Scientist: The target is VirB7, a putative lipoprotein of a bacterial type IV secretion system. The site is a surface of strands and an adjoining loop, and the binder is a nanobody.

Target sequence: MKKRYLIITVLILLLSGCNKVTKENYDKIESGMSYNEVVEVLGKPKGCSETLGISNCEWKNDDAMIAITFISNQVTIAVAHGLK

Starting binder: QVQLVESGGGSVQAGGSLRLSCAASGTLSGFLGLGWFRQAPGKEREGVAALFPKYGLRYYADSVKGRFTVSLDNAKNTVYLQMNSLKPEDTALYYCAAINILVSESPPIRPHFYWGQGTQVTVSA

The predicted pose of the binder on its target:
Amino acid sequence: MKKRYLIITVLILLLSGCNKVTKENYDKIESGMSYNEVVEVLGKPKGCSETLGISNCEWKNDDAMIAITFISNQVTIAVAHGLK
Amino acid sequence: QVQLVESGGGSVQAGGSLRLSCAASGTLSGFLGLGWFRQAPGKEREGVAALFPKYGLRYYADSVKGRFTVSLDNAKNTVYLQMNSLKPEDTALYYCAAINILVSESPPIRPHFYWGQGTQVTVSA
């Protein structure tokens, strides 16, 4: 019983500590990538706004942020703050 | 800072064509995008067509694909919208827009639009 609880606790903590808003992942974002390709790297964004084929999406955690502009489903502009 | 003036609107029978022009007071070469919006009475303003010269990309709303063509003449600082096979549902006030992206702390990225005053298009059945 103690071993199973400890294993479950460590697994839960490892899963809850997964942070995709990182410098390593930001460096993988390239001009021309699709939205789905970006989601494979960064996960689902906090939110997106869209008009006239321009989509602005934000990924955010406590101290870090990545923001990406897609035009016709292609990365054009990417900015970031607070990456580790 | 840019001023945009639309022209070429008017009344036309269904199936007809119109070409809208948008003349700019300054260079358009520095904008992210150049495009057209429209607003019918009682409806929200909707994007119609745009081009993004730096990226070689264009956008068309599903309702106008195959009928409308957006183009740019850099020498004349003029954006065009060629509208073919017009339908009564294309009736609206059409606005030219120049588009930049502002990078800030919050929100980190937002579009900024420079608007013309609009030109009316009316399509009769």

Colleague: All structures and binding outcomes here are computed predictions, not measurements. Residues are numbered sequentially along each chain, rather than by an antibody scheme.

Scientist: The starting binder is the current lead. Briefly, what does p.Gly33Ala in CDR1 do to binding?

Colleague: It is predicted to impair it. Gly33 has no steady target contact, and alanine only grazes target Ile54. Binder Leu57, Arg58 and Ile99 lose contacts with target Gln74, Ser72 and Ile54, respectively, suggesting a small shift in seating. The edit is dropped.

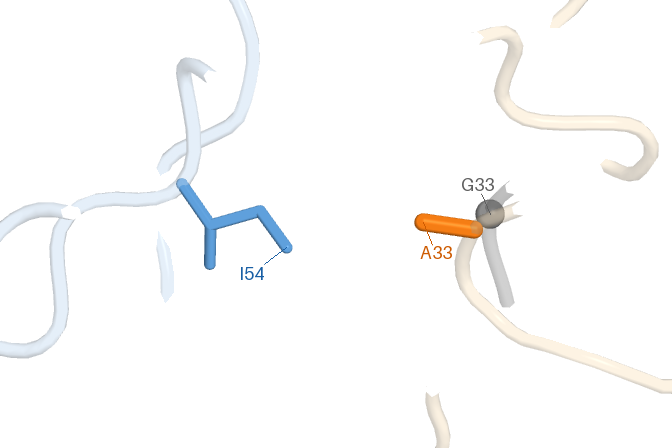
p.Gly33Ala near target Ile54, with the old side chain gray, the new orange and target residues blue. In every panel, a dashed line is a polar contact in that particular model; a bond that most other predictions lack is treated as absent in the text.

Scientist: Your verdict on p.Tyr55Asn with p.Tyr59Phe in CDR2: help, hindrance or neither?

Colleague: A predicted hindrance, so neither is kept. Tyr55 rests against target Ile71 and Thr76, which the shorter asparagine scarcely reaches, while Phe59 preserves contact with target Leu52 and Gly53. Contacts with target Gln74 and Ser72 also disappear. Position 55 seems the likelier cause, but it isn't isolated.

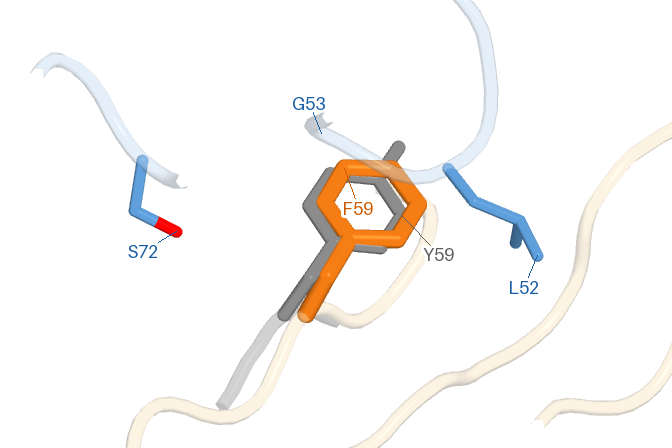
p.Tyr59Phe with target Leu52, Gly53 and Ser72.

Scientist: Imagine the current lead with p.Phe52Met and p.Arg58Met in CDR2. How would affinity compare?

Colleague: Predicted affinity is far lower, and the lead stands. Binder Phe52 lies against target Ile54 and Ile71, and Arg58 has a backbone hydrogen bond to target Ser72. The variant cannot be placed reliably, so there are no new contacts to interpret.

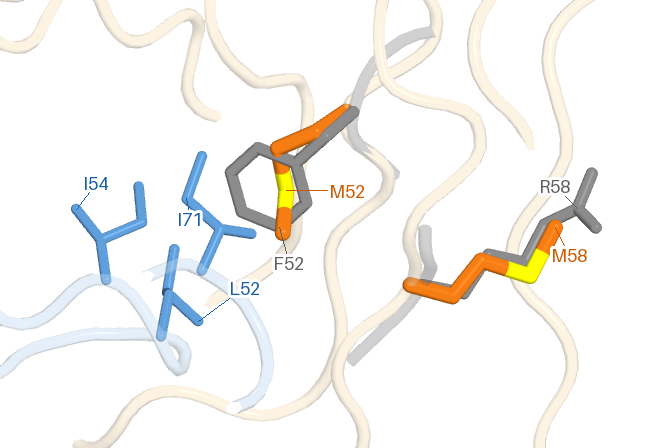
p.Phe52Met and p.Arg58Met with target Leu52, Ile54 and Ile71.

Scientist: What about p.Leu34Val in CDR1 with p.Ile109Leu in CDR3?

Colleague: They improve predicted binding, making this variant the current lead. Position 34 has no steady target contact either way. Leu109 keeps isoleucine's contacts with target Asn56, Ala67, Ile68 and Val79 and adds Thr69. Binder Ile101 also reaches Thr69, while binder Val103 leaves Val79. Leucine branches farther from the backbone, which may fit these strands better, though Val34 could contribute indirectly.

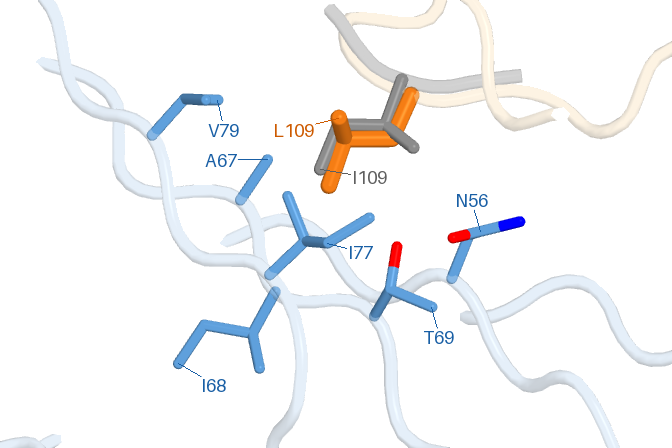
p.Ile109Leu with target Asn56, Ala67, Ile68, Thr69 and Val79.

Scientist: Is p.Leu32Phe in CDR1 a help, a hindrance or neither?

Colleague: A predicted help, and it is carried forward. Leu32 contacts only target Ile71, whereas phenylalanine also reaches target Ile54, Thr69, Thr76 and Ile77. The broad ring probably covers this largely nonpolar patch more fully, outweighing binder Ile101's lost contact with Thr69.

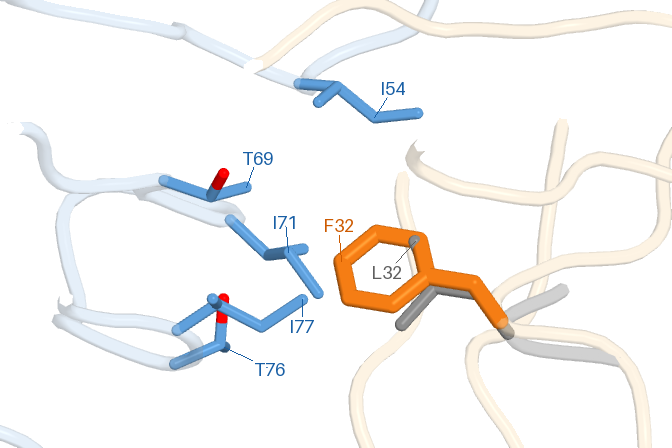
p.Leu32Phe with target Ile54, Thr69, Ile71, Thr76 and Ile77.

Scientist: Suppose a variant adds p.Gly33Ala, p.Arg58Thr, p.Pro111Asn and p.Phe113Tyr, spanning all three CDRs. How does affinity compare?

Colleague: Modelled affinity is higher, and all four join the current lead. Pro111 only brushes target Thr51 and Asn56, but the Asn111 amide hydrogen-bonds to Asn56. Binder Ile101 regains target Thr69, while Leu57 leaves target Gln74. Ala33, Thr58 and Tyr113 merely graze target Ile54, Ser72 and Thr51, respectively, giving up the bond at 58 and the packing at 113. The new hydrogen bond plausibly helps, but no edit can take sole credit.

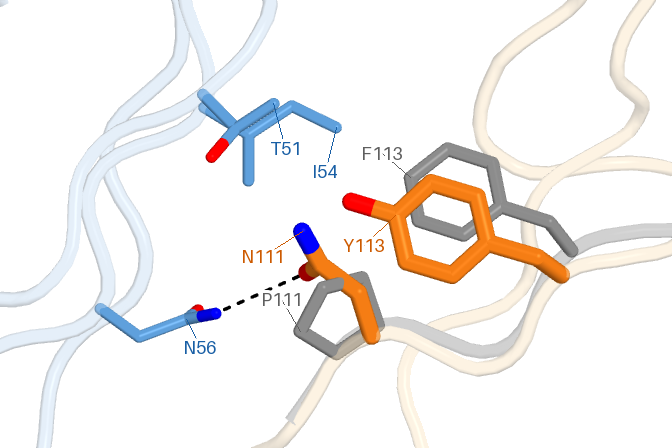
p.Pro111Asn and p.Phe113Tyr with target Thr51, Ile54 and Asn56.

Scientist: Briefly, p.Pro108Gly in CDR3 and binding?

Colleague: Little predicted effect, so proline stays. Its ring sits against target Glu58, Met65 and Ala67. Glycine instead makes a backbone hydrogen bond to Glu58, and binder Leu109 loses target Asn56. The gain and losses may roughly cancel.

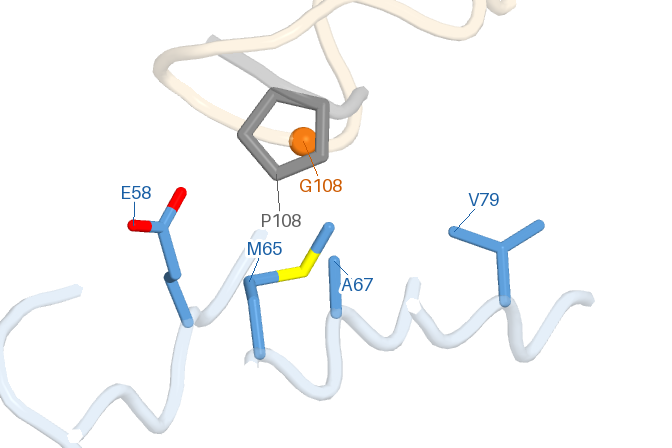
p.Pro108Gly with target Glu58, Met65, Ala67 and Val79.

Scientist: How do you judge p.Pro108His, p.Leu109Ile and p.Arg110Ser together in CDR3?

Colleague: A hindrance to predicted binding, and none is kept. His108 trades proline's packing for a hydrogen bond to target Glu58, and position 110 still only skims target Asn56. Ile109 lacks leucine's contacts with target Thr69 and Ile77, and binder Ile101 loses Thr69 too. Those losses may outweigh binder Pro107's new contacts with target Met65, Ala67 and Val79.

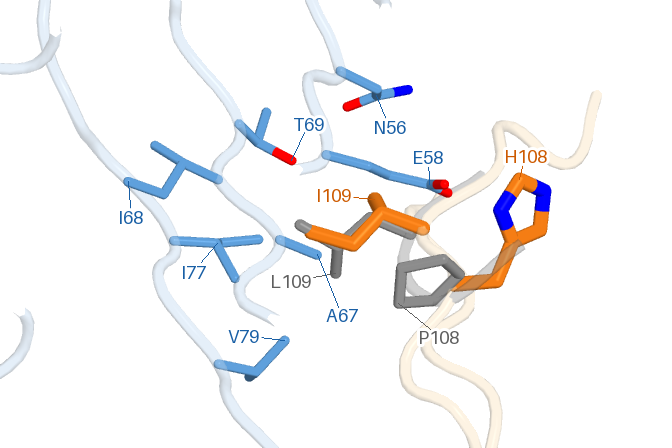
p.Leu109Ile and p.Pro108His with target Asn56, Glu58, Thr69 and Ile77.

Scientist: Picture the current lead with p.Phe32Leu, p.Tyr59Phe, p.Ile99Arg and p.Asn111His. Where does affinity go?

Colleague: Far lower in the prediction, so the lead is unchanged. No dependable bound structure emerges. The edits remove Phe32's broad ring, Tyr59's hydroxyl and the Asn111 amide that bonds to target Asn56. They also put a charge where CDR3's Ile99 meets nonpolar target Ile54. Any of these could contribute.

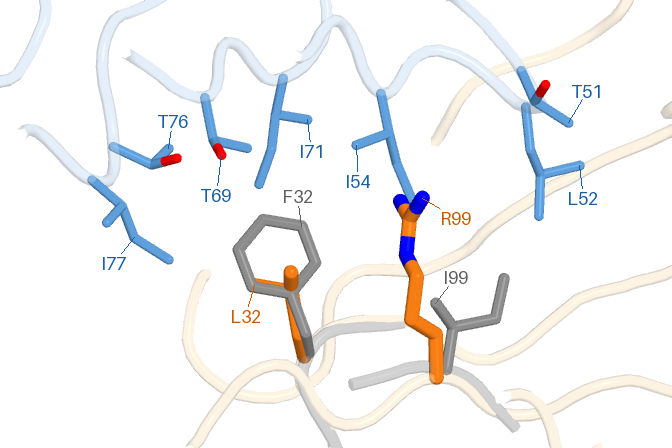
p.Phe32Leu and p.Ile99Arg, laid onto the earlier design's pose, with target Ile54, Thr69, Ile71 and Ile77.

Scientist: What do p.Tyr55Met, p.Thr58Gly, p.Tyr59Phe and p.Ile99Gln do to binding?

Colleague: They are predicted to impair it severely and are discarded. In the lead, Tyr55 meets target Ile71 and Thr76, Thr58 brushes target Ser72, and Tyr59 covers the target loop. Glycine might loosen CDR2, and polar glutamine might suit target Ile54 poorly, but the variant's placement is too uncertain to tell.

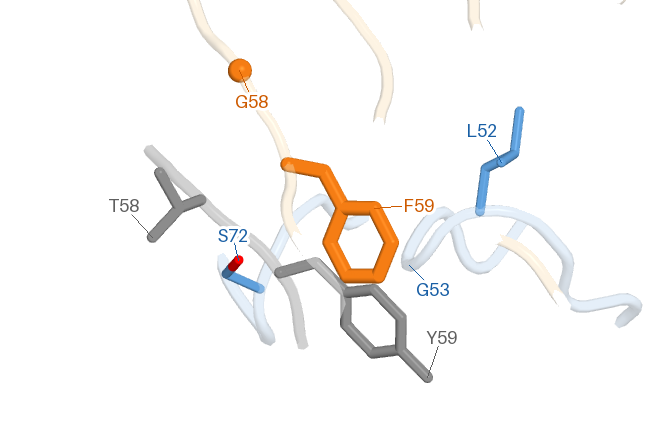
p.Tyr59Phe and p.Thr58Gly with target Leu52, Gly53 and Ser72.

Scientist: Help, hindrance or neither for p.Phe52Tyr, p.Arg110Tyr and p.Asn111Asp?

Colleague: A large predicted hindrance, and the lead holds. Again, no trustworthy complex emerges. The edits add a hydroxyl to the ring lying against target Ile54 and Ile71, and both remove a positive charge and introduce a negative one near target Asn56. Aspartate's side chain cannot donate a hydrogen bond as asparagine's can, which might matter, but the cause is unresolved.

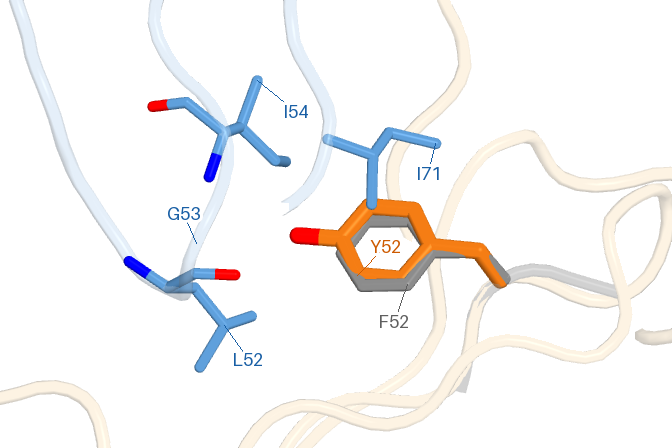
p.Phe52Tyr, laid onto the earlier design's pose, with target Leu52, Gly53, Ile54 and Ile71.

Scientist: If the only difference is p.Gly30Asn in CDR1, how does affinity compare?

Colleague: Predicted affinity is comparable. Neither residue makes steady contact with the target, which probably explains the indifference. Gly30 stays.

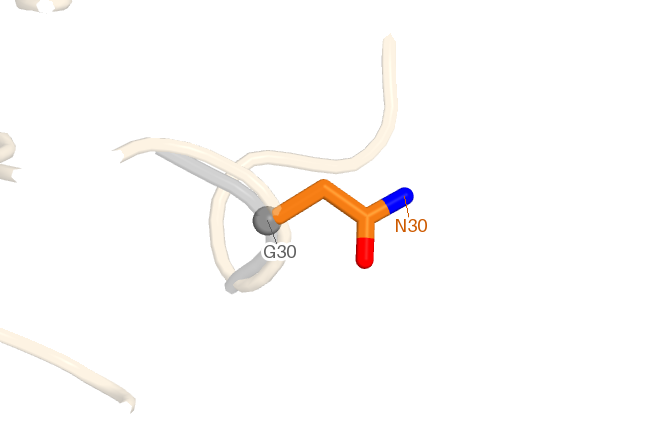
p.Gly30Asn, with no target residue close enough to draw.

Scientist: What is the effect of p.Phe52Tyr, p.Leu57Phe, p.Arg110Trp and p.Tyr113Gly?

Colleague: Predicted binding is much weaker, so none is adopted. In CDR2, Tyr52 keeps the ring's contacts and hydrogen-bonds to the backbone of target Leu52, while Phe57 keeps target Ile71 and adds Gln74. In CDR3, however, positions 110 and 113 lose their light contacts, Ile99 leaves target Ile54, and Ile101 leaves target Thr69 and Ile77. The CDR2 gains apparently cannot offset a loosened CDR3.

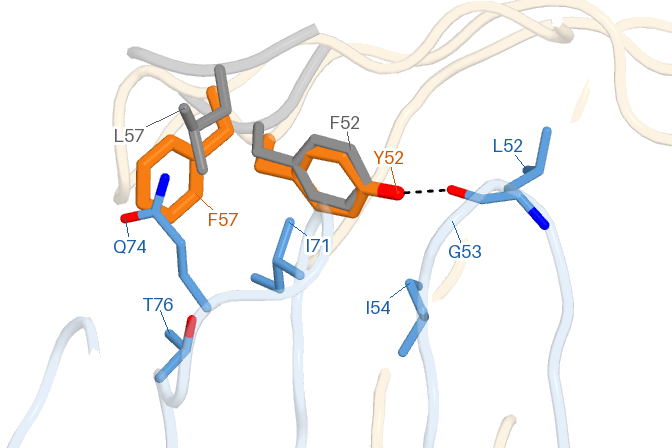
p.Phe52Tyr and p.Leu57Phe with target Leu52, Ile54, Ile71 and Gln74.

Scientist: Could you give me your verdict on p.Phe52Leu alone?

Colleague: A large hindrance to modelled binding, so phenylalanine remains. The leucine keeps target Ile71 but misses target Ile54. Binder Tyr55 and Leu57 also lose Ile71, and binder Ile99 loses Ile54. Hydrophobicity alone seems insufficient here: the ring probably bridges both isoleucines and helps seat its neighbors.

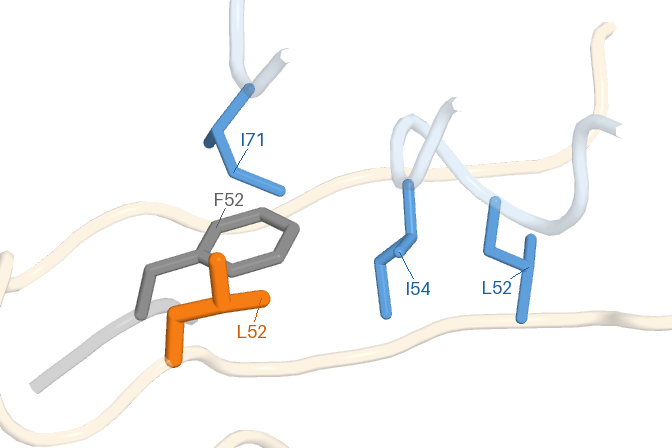
p.Phe52Leu with target Leu52, Ile54 and Ile71.

Scientist: Imagine p.Phe52Tyr paired with p.Tyr55Lys. How would that compare with the current lead?

Colleague: Expected affinity is roughly unchanged, and the lead stays. Tyr52 spans target Ile54 and Ile71 and bonds to target Leu52's backbone. Lys55 retains target Thr76 but loses Ile71. Binder Phe32 gains Thr76, while Leu57 and Ile101 lose target Ile71 and Thr69, respectively. Tyrosine thus looks tolerable at 52, suggesting that the earlier losses with it depend on its accompanying edits.

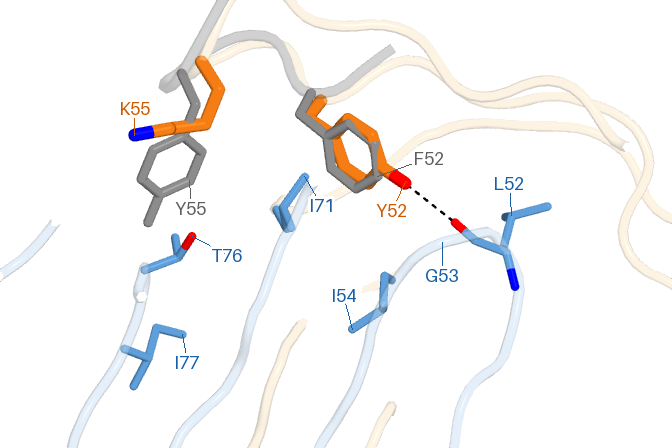
p.Phe52Tyr and p.Tyr55Lys with target Leu52, Ile54, Ile71 and Thr76.

Scientist: Briefly, how do p.Leu102Val, p.Pro107Gly and p.Pro108Gly in CDR3 affect binding?

Colleague: They improve it in the prediction, and this variant becomes the current lead. Position 102 has no steady contact before or after. Gly107 newly brushes target Met65, Ala67 and Val79, while Gly108 only skims the residues its proline rested on. Binder Asn111 gains target Ile54, but Leu109 loses target Asn56 and Thr69. These contacts don't clearly explain the gain. Replacing two rigid prolines may let the loop settle with less strain.

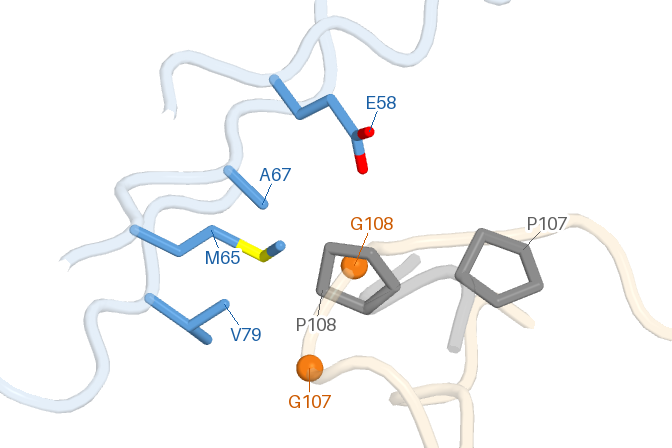
p.Pro108Gly and p.Pro107Gly with target Glu58, Met65, Ala67 and Val79.

Scientist: And your verdict on p.Gly108Pro, p.Leu109Ile and p.Asn111Pro?

Colleague: A large predicted hindrance, and they are not kept. Neither proline contacts the target steadily, so Asn111's bond to target Asn56 and packing against target Ile54 vanish. Ile109 misses target Ile77, and binder Phe37, Ile99 and Ile101 lose target Thr51, Ile54 and Thr69, respectively. Binder Val103 gains target Val79, and Glu105 forms a backbone hydrogen bond to target His81. CDR3 seems to shift unfavorably, though no single edit can be blamed.

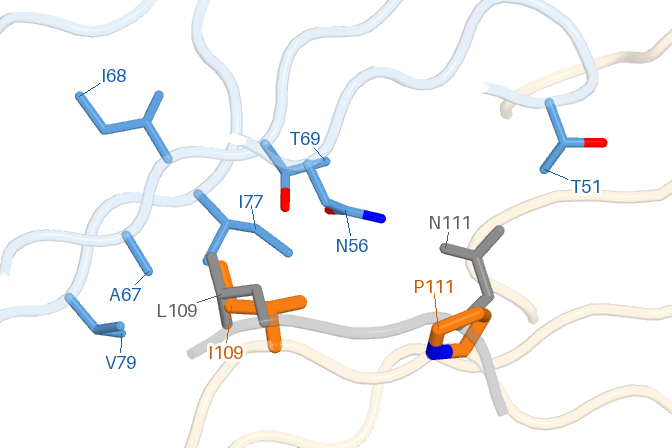
p.Leu109Ile and p.Asn111Pro with target Thr51, Asn56, Thr69 and Ile77.

Scientist: Which design is best overall?

Colleague: The one carrying p.Leu32Phe, p.Gly33Ala, p.Leu34Val, p.Arg58Thr, p.Leu102Val, p.Pro107Gly, p.Pro108Gly, p.Ile109Leu, p.Pro111Asn and p.Phe113Tyr. It is predicted to bind far better than the starting binder, with a confidently modelled interface.

Its sequence: QVQLVESGGGSVQAGGSLRLSCAASGTLSGFFAVGWFRQAPGKEREGVAALFPKYGLTYYADSVKGRFTVSLDNAKNTVYLQMNSLKPEDTALYYCAAINIVVSESGGLRNHYYWGQGTQVTVSA

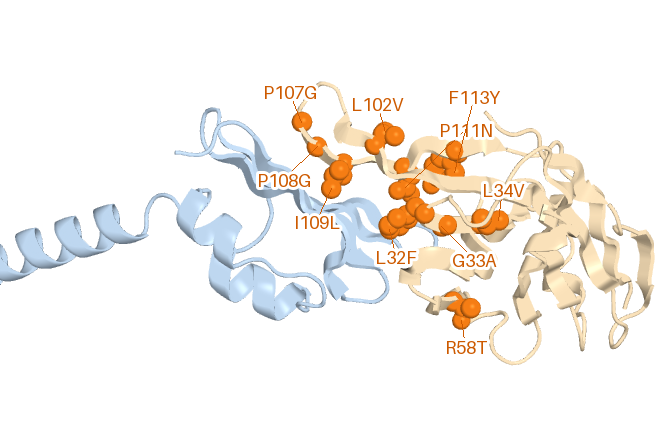
The whole final complex, with the target pale blue, the binder pale orange and side chains that differ from the start as orange spheres.

Scientist: What does this target want from a binder?

Colleague: The predictions favor broad nonpolar coverage of target Ile54, Ile71 and Ile77. The clearest evidence is at binder positions 32 and 52, where single edits put phenylalanine ahead of leucine. Binder Tyr55, Leu57, Ile99 and Ile101 surround that patch, while binder Phe37, Ala50 and Tyr59 cover target Leu52.

In CDR3, they favor leucine at 109 against the strands, asparagine at 111 bonding to target Asn56, and glycines at 107 and 108, although these preferences come from combined edits. They argue against losing the ring at 32 or 52 and, less certainly, against polar or charged residues at 99, replacing Asn111, or trading central packing for contacts at the rim.